Side-chain edits to an antibody Fv against a four-helix bundle copper-binding protein

A glutamine on the side of a helix was the most distinctive residue of this site, a polar side chain with greasy antibody residues leaning against it. The target was a four-helix bundle copper-binding protein from Bacillales, and the binder was an antibody Fv. All structures were computed, as was every verdict on whether an edit strengthened, weakened or maintained binding; nothing was measured.

Target sequence: MDAQLNNMIKACFRCMEACNISFHACKKAEANLAGCMDLQRECADICNLAIQSMQRSSPFVGEICGLCAQICEACAIECKKHGYQHCRDCAQACDECVEIWRKVAVKMICK

Starting design: VH: QVQLQESGPGLVKPSQTLSLTCSFSGFSPSNFLNSDGWIRQPSGKGLEWLAYINVLGYASYNPSLKSRLTISKDTSKNQVSLKITSVTAADTAVYFCARLNIFGLDYWGQGTLVTVSS VL: DIQMTQSTSSLSASVGDRVTITCRASQRVNNNVAWYQQKPGKAVKLLIYYADHLHSGVPSRFSGSGSGTDYTLTISSLQQEDFATYFCQQYRGSSTTFGQGTKLEIK

The two are predicted to dock like this:
């Protein structure tokens, strides 16, 4: 497995975990966090699909990981609006996914 | 290839709202991290990013200006718009729209001068 | 927010010189750095992306390098058309910032 792709898989695992933790913490909060929670659910689901697609060498891995990066970017933007540590941890994990995907995409284009 | 064109008022009075529109035409290489945004440059000064909006409609703003900025996207018109409220002379600048992707800002408009003056 | 600093605001050089322009980030940007050329009356032109990848159509005398917080743009043999202002930019995460610019002038 390519070292870059393995780094992407690891980032997706960290992001999925951070999004699930933050989603459940937001669910218990009394503040209106629905926008953040919707994206955290979407982000966790797409990260899981991206991991599976990379592990199976899916012919659709490029499209799936690209969508994953888009959703992670949106999730990070939304989560940064909130001061909770779990939201900030989620945003950081999502930003890492976007950063690592950019590195992978640049290598793919220049290859 | 994509082409970008800014459209704006030229002259705006202090305290008013500055509205800018960027129109996109042509094709660019497909990738999923294309974001469109606004950069400005006061006369004789550097470049200052203002905001960008991604393909999903989520916006990021320059923190120092965030309270005065609104970026929006109209996909049916292939347009991205920026509003700056409560303008002062410090907002006088050339305003550029540009496309951000994994290649950085690889497509820029020509720029439109906006002067804030009474 | 990540600040980008170009410590040199103006640089004088002659045609044929090797020129290095530097940019420092306030925190690690992990090669999410681009370099731009701006001339009066001309559109801004992307030169280098991802710290060291040459953008299409840019002459090979331009190169980028660096890692972490320290990045450089190098022009290996300066040409007449290279006198311009050069900006670095970081685009790590969901935010972006520019350096102040370095104006390259004829000696």
């Amino acid at each position: 497995m390519d070292a870059q792709l393995n780094n992407m898989i690891k980032a997706c695992f960290r992001c999925m975990e951070a999004c699930n933790i933050s989603f459940h913490a937001c669910k218990k909060a009394e503040a209106n966090l629905a926008g953040c929670m919707d994206l955290q659910r979407e982000c966790a689901d797409i990260c899981n699909l991206a991991i599976q697609s990379m592990q199976r060498s899916s012919p659709f891995v490029g499209e799936i990981c690209g969508l994953c990066a888009q959703i992670c970017e949106a999730c990070a933007i939304e989560c940064k609006k909130h001061g909770y540590q779990h939201c900030r941890d989620c945003a950081q994990a999502c930003d890492e996914c976007v950063e690592i995907w950019r590195k992978v995409a640049v290598k793919m284009i220049c290859k | 290839q994509v082409q970008l064109q800014e459209s704006g008022p030229g002259l705006v009075k202090p305290s008013q709202t500055l509205s800018l529109t960027c129109s996109f035409s042509g094709f660019s290489p497909s990738n999923f991290l294309n974001s469109d945004g606004w950069i400005r440059q006061p006369s004789g000064k550097g470049l200052e990013w203002l905001a960008y909006i991604n393909v999903l409609g989520y916006a990021s703003y320059n923190p120092s200006l965030k309270s005065r900025l609104t970026i929006s996207k109209d996909t049916s018109k292939n347009q991205v718009s920026l509003k700056i409220t409560s303008v002062t002379a410090a907002d006088t600048a050339v305003y550029f729209c540009a496309r951000l992707n994994i290649f950085g800002l690889d497509y820029w408009g020509q720029g439109t001068l906006v002067t804030v003056s009474s | 927010d990540i600040q980008m600093t170009q410590s040199t605001s103006s640089l004088s050089a002659s045609v044929g010189d090797r020129v290095t322009i530097t940019c420092r980030a306030s925190q690690r940007v992990n090669n999410n750095v681009a370099w731009y050329q701006q001339k009066p009356g001309k559109a801004v032109k992307l030169l280098i992306y991802y710290a060291d990848h040459l953008h299409s159509g840019v002459p090979s005398r331009f190169s980028g390098s660096g890692s972490g917080t320290d990045y450089t743009l190098t022009i290996s043999s300066l040409q007449q058309e290279d006198f311009a202002t050069y900006f670095c930019q970081q685009y790590r995460g969901s935010s972006t910032t520019f350096g102040q610019g370095t104006k390259l002038e004829i000696k």

HC and LC mark the antibody's heavy and light chains, and residues with neither label belong to the target. Numbering is sequential along each chain and follows no antibody scheme.

In the starting model, CDR-H2 covered the helical stretch around Gln70, Glu73 and Ala74, while CDR-H3 and the LC loops met the stretch from Glu99 to Cys110. Each variant was built on, and compared with, the best design up to that point, called the baseline.

1. HC L56D with HC Y58V ranked far lower than the starting design. In the baseline, these CDR-H2 residues covered a largely nonpolar patch, with HC Leu56 against Gln70 and Ile71 and HC Tyr58 against Leu39 and Ala74. The variant could not be placed reliably on the target, so there were no new contacts to read. Putting a charge where the leucine had been while removing the nearby ring plausibly spoiled the patch, although the loss could not be divided between the edits.

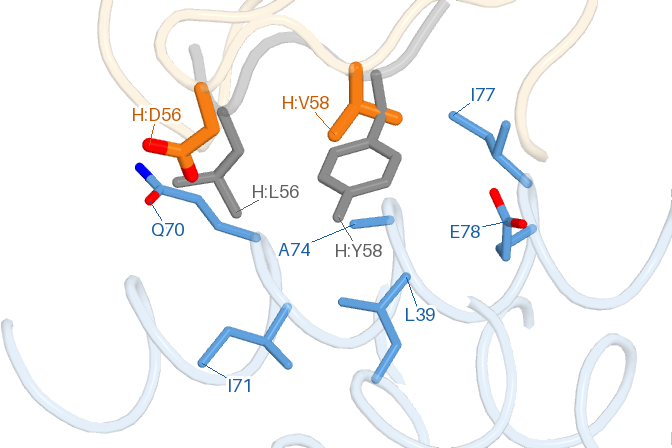
HC L56D and HC Y58V laid onto the baseline pose, with old side chains gray, new ones orange, and target Leu39, Gln70, Ile71, Ala74, Ile77 and Glu78 blue. Here and below, any dashes link polar atoms that lie close in one sampled model; the text counts only contacts that most of the models share.

2. HC A59Y came out about level with the baseline and was not kept. HC Ala59, in CDR-H2, had only grazed Ile77, and the much larger tyrosine did no more than brush Ile77 and Lys81. Nearby, HC Tyr52 gained contact with Glu73 and Ile77, and HC Ser60 with Ile77. Against that, HC Ile102 lost Val106 and Ile109, and LC Asn32 lost its hydrogen bond to Arg102. The gains and losses may have cancelled.

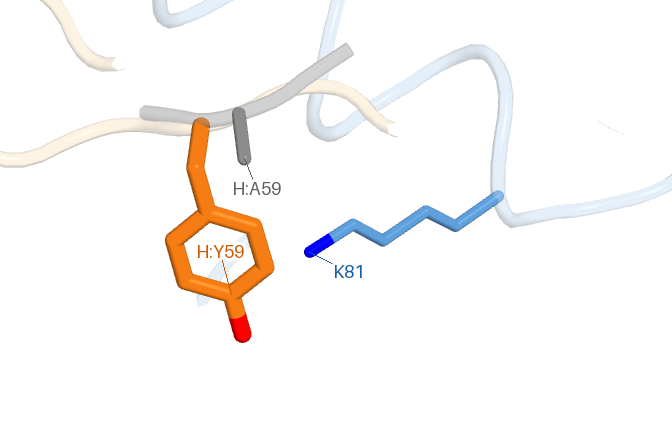
HC A59Y, shown with target Lys81.

3. HC F32Q with HC I102D was inferior by the score. HC Ile102, in CDR-H3, had nestled among Arg102, Ala105, Val106 and Ile109; the aspartate kept only Ala105 and added a hydrogen bond to Trp101. In CDR-H1, HC Phe32 had lightly touched Gln70 and Trp101, and the glutamine made a backbone hydrogen bond to Gln70. Other contacts shifted too, with HC Phe103 reaching Val106. Replacing hydrophobic cover with a carboxylate, which is costly to strip of water, was a likely cause, but neither edit was tried alone.

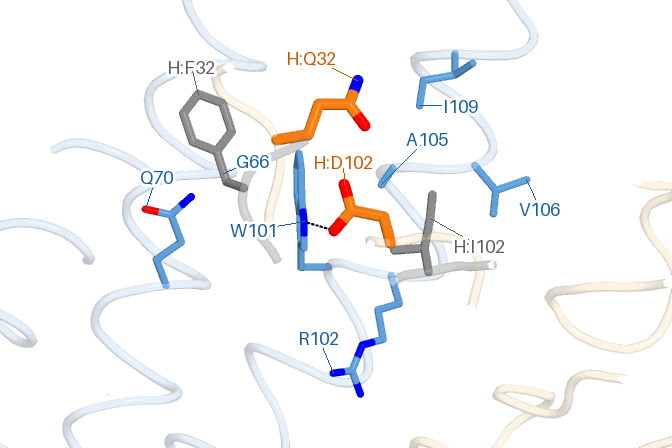
HC F32Q and HC I102D, with target residues including Gln70, Trp101, Arg102, Ala105, Val106 and Ile109.

4. LC H53I left the ranking essentially unchanged, so the histidine stayed. In CDR-L2, LC His53 had rested against Val106 and Cys110, whereas the isoleucine reached only Cys110. Elsewhere, HC Ile102 picked up Trp101 and the hydrogen bond from LC Asn32 to Arg102 disappeared. A more hydrophobic side chain brought no evident benefit here.

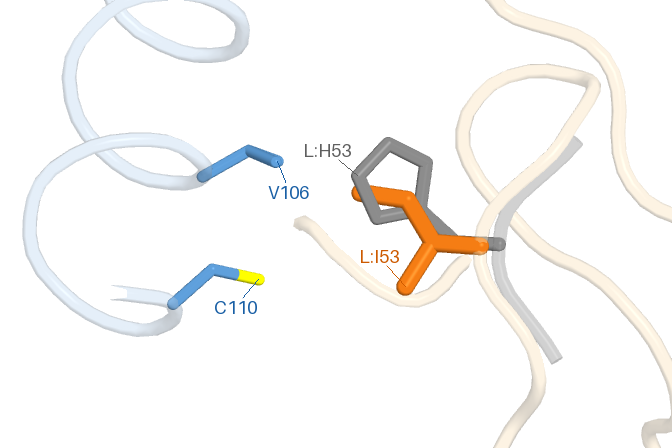
LC H53I beside target Val106 and Cys110.

5. LC Y49F ranked higher and became the baseline. LC Tyr49, a framework residue just before CDR-L2, had made only glancing contact with Val106 and Cys110. The phenylalanine settled properly against Cys110. Since the side chains differ only by a hydroxyl, a reasonable inference was that the ring suited this nonpolar spot better without its polar tip.

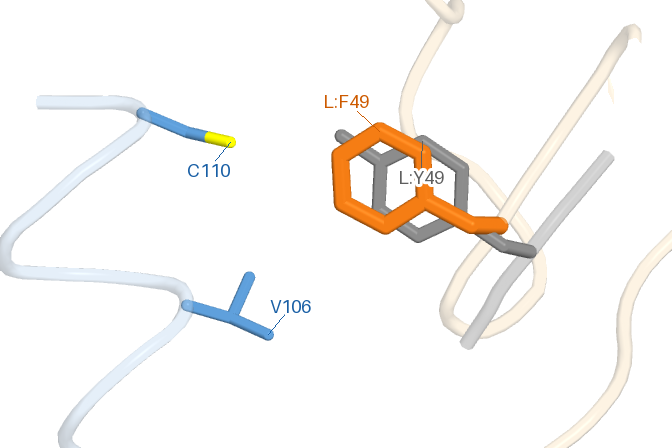
LC Y49F, with target Val106 and Cys110.

6. LC T96S was on a par with the new baseline and was set aside. Neither threonine nor serine at this CDR-L3 position stayed in contact with the target. The differences were indirect: LC Ser94 gave up its hydrogen bond to Lys80 and leaned on Ile77, and HC Phe32 met Glu63.

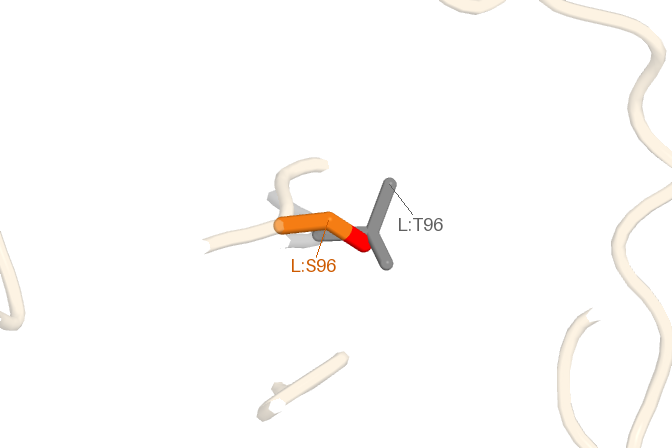
LC T96S, with no target residue near enough to draw.

7. HC N54D with LC N32S was far inferior by the score. In the baseline, HC Asn54 in CDR-H2 had hydrogen-bonded to Glu73, and LC Asn32 in CDR-L1 had lain against Arg102 and hydrogen-bonded to it. No trustworthy arrangement of the complex emerged for the variant. An asparagine amide can donate a hydrogen bond to glutamate, whereas aspartate normally cannot and brings a repelling charge. That was a plausible cause, though the shorter serine may also have fallen short of Arg102.

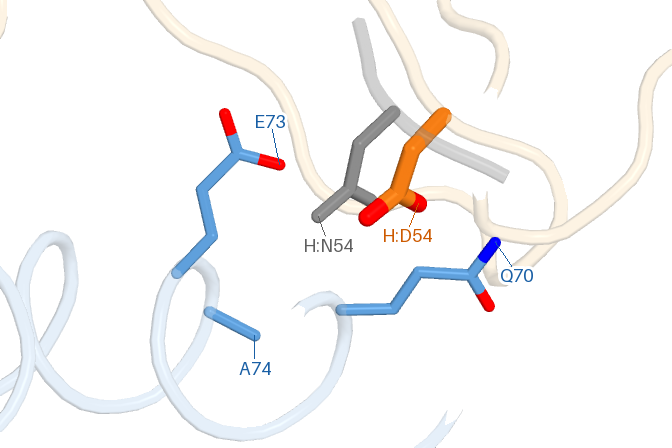
HC N54D laid onto the baseline pose, with target Gln70, Glu73 and Ala74.

8. HC S35N proved superior by the score and was carried forward. HC Ser35, in CDR-H1, had scarcely reached Glu73, while the longer asparagine formed a hydrogen bond to it. Backbone hydrogen bonds also appeared from HC Ser30 to Gln70 and from LC Tyr91 to Arg102, and HC Leu33 met Trp101, although HC Phe103 lost Ile109. The simplest reading was that the amide placed a donor within reach of the carboxylate.

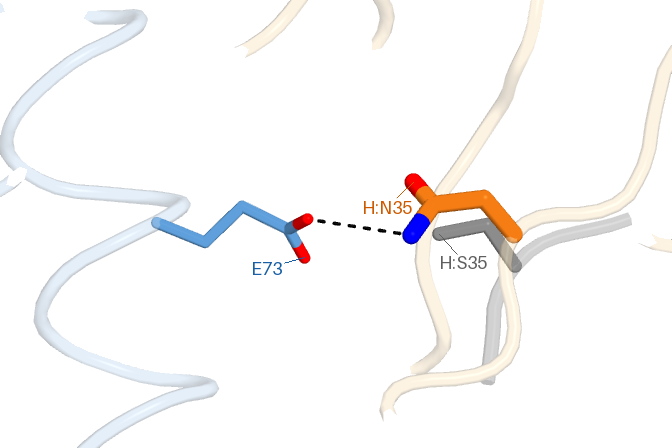
HC S35N and target Glu73.

9. HC N31I ranked about the same and was not adopted. HC Asn31, in CDR-H1, had made a backbone hydrogen bond to Trp101. The isoleucine preserved it, as a main-chain interaction allows, and added packing against Gly62 and Ile109. The contacts did not explain why that extra packing earned nothing.

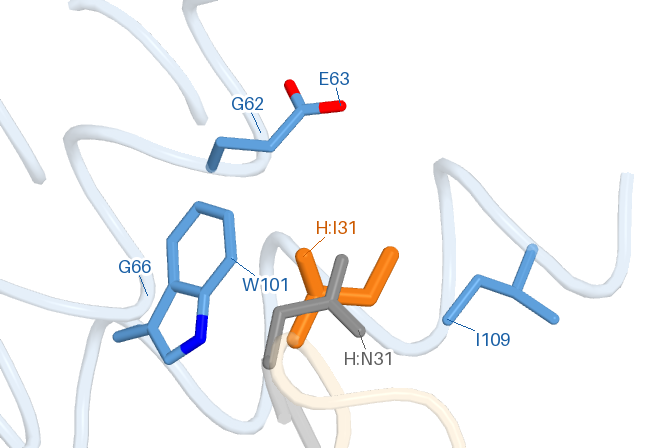
HC N31I among target Gly62, Glu63, Gly66, Trp101 and Ile109.

10. With HC Y58F, the design ranked lower. In this baseline, HC Tyr58 had lain across Leu39, Ala74 and Ile77; the phenylalanine held Leu39 and Ala74 but lost Ile77. No hydrogen bond from the hydroxyl had been seen, so it may have contributed through reach or by positioning the ring. The same chemical change had helped at LC position 49, which showed how much a hydroxyl's value depended on its surroundings.

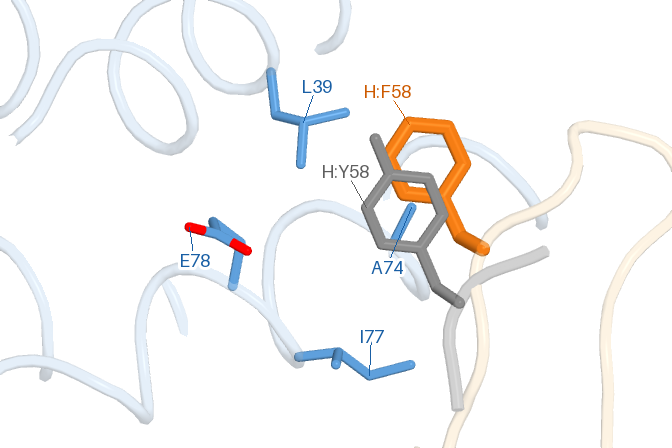
HC Y58F, with target Leu39, Ala74, Ile77 and Glu78.

11. LC S94V made no real difference to the ranking, and the serine remained. In CDR-L3, LC Ser94 had hydrogen-bonded to Lys80. Valine, with no hydroxyl to offer, merely skimmed Glu73, Lys80 and Asp95. The bond therefore seemed dispensable, as is common for flexible lysines that water can satisfy equally well.

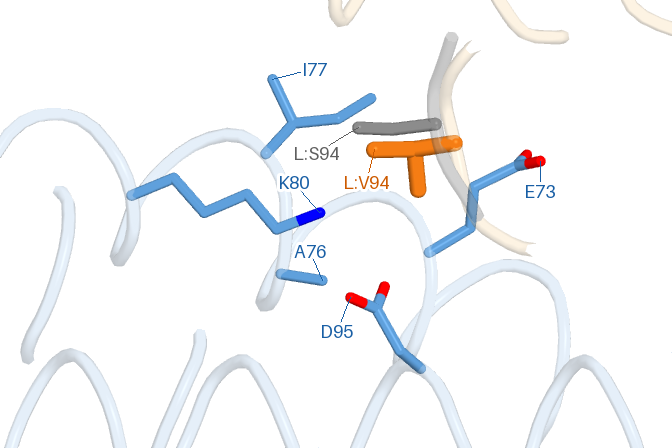
LC S94V, shown with target Glu73, Ala76, Ile77, Lys80 and Asp95.

12. HC L56V was inferior to the baseline by the score. The leucine had pressed against Gln70 and Ile71, but the valine lost both and made only slight contact with Ala74. Valine is also hydrophobic, but it is a carbon shorter and branches closer to the backbone. The position appeared to need length as well as nonpolar character, consistent with the aspartate in the first variant.

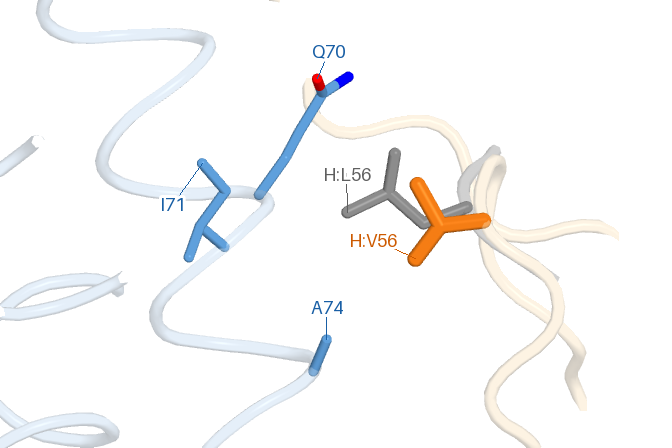
HC L56V beside target Gln70, Ile71 and Ala74.

13. LC H53Q roughly tied with the baseline and was dropped. Here LC His53 had been resting on Val106, and the glutamine only brushed Val106 and Cys110. With both a polar and a nonpolar replacement tolerated, this position seemed to contribute little to predicted binding.

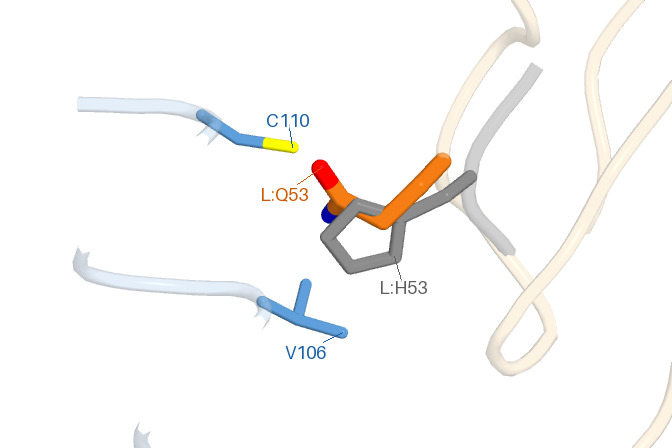
LC H53Q near target Val106 and Cys110.

14. HC V55F with HC S60T ranked higher, and both CDR-H2 edits entered the baseline. HC Val55 had sat against Gln70; the phenylalanine kept that contact and added a backbone hydrogen bond to the same residue. HC Thr60, like the serine before it, only grazed Ile77. CDR-H1 contacts also rearranged: HC Phe32 gained Trp101 and Ala105, HC Leu33 exchanged Ala69 and Trp101 for Leu67, and HC Ser30 lost its backbone bond to Gln70. The larger ring may have reseated the loops, but no variant separated the edits.

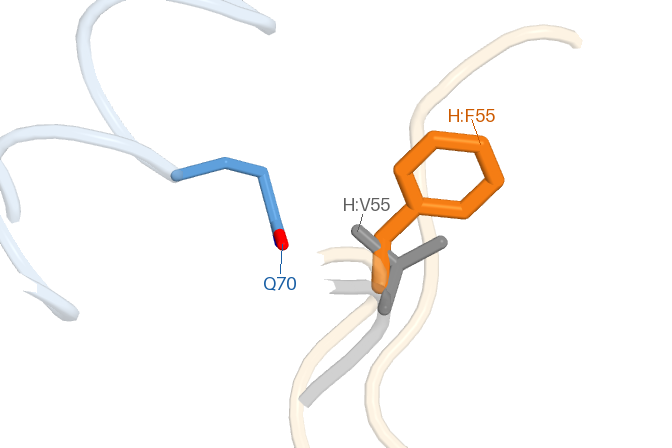
HC V55F and target Gln70.

15. LC R92K was comparable by the score, and the arginine was retained. Both side chains at this CDR-L3 position lay along Glu99 and formed a salt bridge with it. A long, positively charged side chain seemed sufficient, with no special need for arginine's guanidinium group.

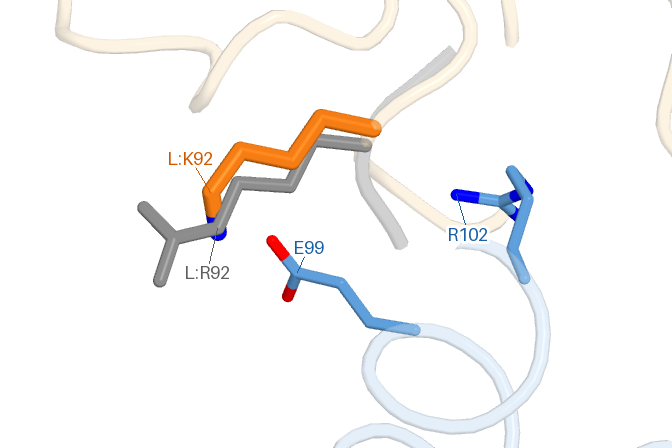
LC R92K, with target Glu99 and Arg102.

16. HC A59L ranked far lower than the baseline. Alanine and leucine alike made only marginal contact with Ile77. Further away, HC Phe32 lost Trp101 and Ala105 and HC Asn54 no longer lay against Gln70, while HC Phe55 gained Leu67. An indirect disturbance of the loops was possible, but the local contacts did not explain so large a drop. Nor did bulk alone, since tyrosine had been tolerated here on an earlier baseline.

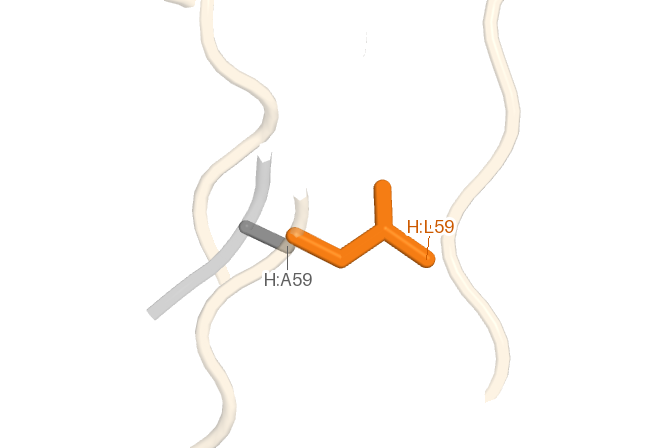
HC A59L, with no target residue within drawing distance.

17. By the score, HC A59D was inferior. The aspartate brushed Ile77 just as the alanine had. HC Phe103 gained Val106, and HC Asn54 again lost its packing against Gln70. That loss, shared with the leucine variant, hinted that HC position 59 influenced how CDR-H2 sat on the helix.

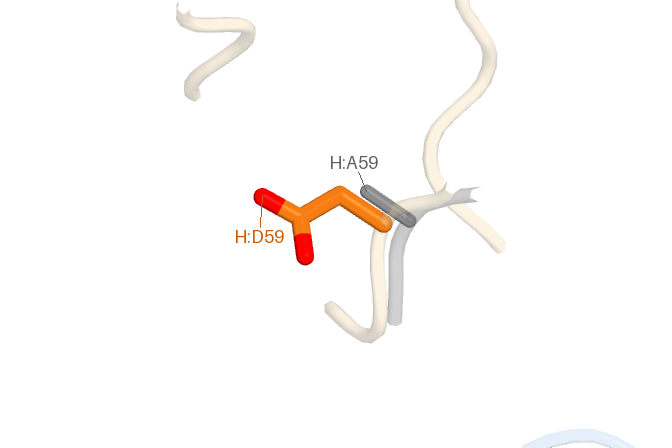
HC A59D, with no target residue close enough to appear.

18. LC T96S, tried again on the current baseline, was superior by the score and was kept. As before, neither side chain had a lasting contact with the target. This time LC Gly93 gained a backbone hydrogen bond to Arg102, HC Ile102 gained Val106, and HC Thr60 settled against Ile77. Removing a methyl group may have let neighbouring loops adjust in a way that paid off only after the intervening HC edits.

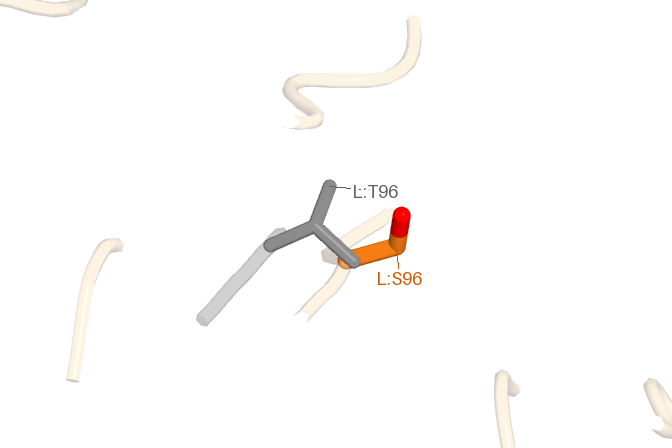
LC T96S, shown without target residues because none lay close enough.

That last variant was the best overall. It carried HC S35N, HC V55F, HC S60T, LC Y49F and LC T96S, ranked far higher than the starting design, and had a confidently predicted interface.

Final design: VH: QVQLQESGPGLVKPSQTLSLTCSFSGFSPSNFLNNDGWIRQPSGKGLEWLAYINFLGYATYNPSLKSRLTISKDTSKNQVSLKITSVTAADTAVYFCARLNIFGLDYWGQGTLVTVSS VL: DIQMTQSTSSLSASVGDRVTITCRASQRVNNNVAWYQQKPGKAVKLLIFYADHLHSGVPSRFSGSGSGTDYTLTISSLQQEDFATYFCQQYRGSSSTFGQGTKLEIK

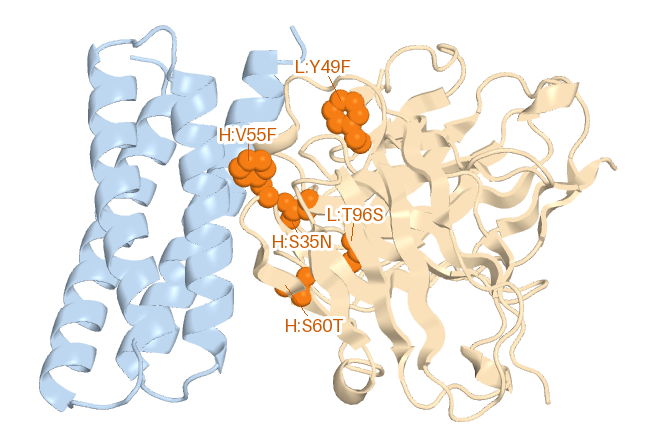
The whole final complex, with the target pale blue, the binder pale orange, and side chains that differ from the start as orange spheres.

The predictions favored a binder that met Gln70 and Glu73 with neutral hydrogen-bonding groups. In the final model, HC Asn35 and HC Asn54 bonded to both, HC Leu33 and HC Phe55 made backbone bonds to Gln70, and LC Ser94 bonded to Glu73. Around this polar centre, they favored large side chains for packing: leucine at HC 56 against Gln70 and Ile71, tyrosine at HC 58 against Leu39, Ala74 and Glu78, and phenylalanine at HC 55, the last tested only together with threonine at HC 60.

On the other half of the site, the preferred design covered Ala105, Val106, Ile109 and Cys110 with hydrophobic and aromatic residues, chiefly HC Ile102, HC Phe103, LC Phe49 and LC Tyr50. It held Arg102 through CDR-L3 backbone hydrogen bonds and met Glu99 with a positive charge at LC 92, where arginine and lysine had served alike. HC 31, LC 53 and LC 94 tolerated the replacements tried, while small residues were favored at HC 59 and LC 96 in the later baselines despite little or no direct contact.

The predictions argued against shortening HC Leu56, removing the hydroxyl of HC Tyr58, or putting leucine or aspartate at HC 59. They also disfavored every variant with aspartate at HC 54, 56 or 102, although each of those carried a second edit.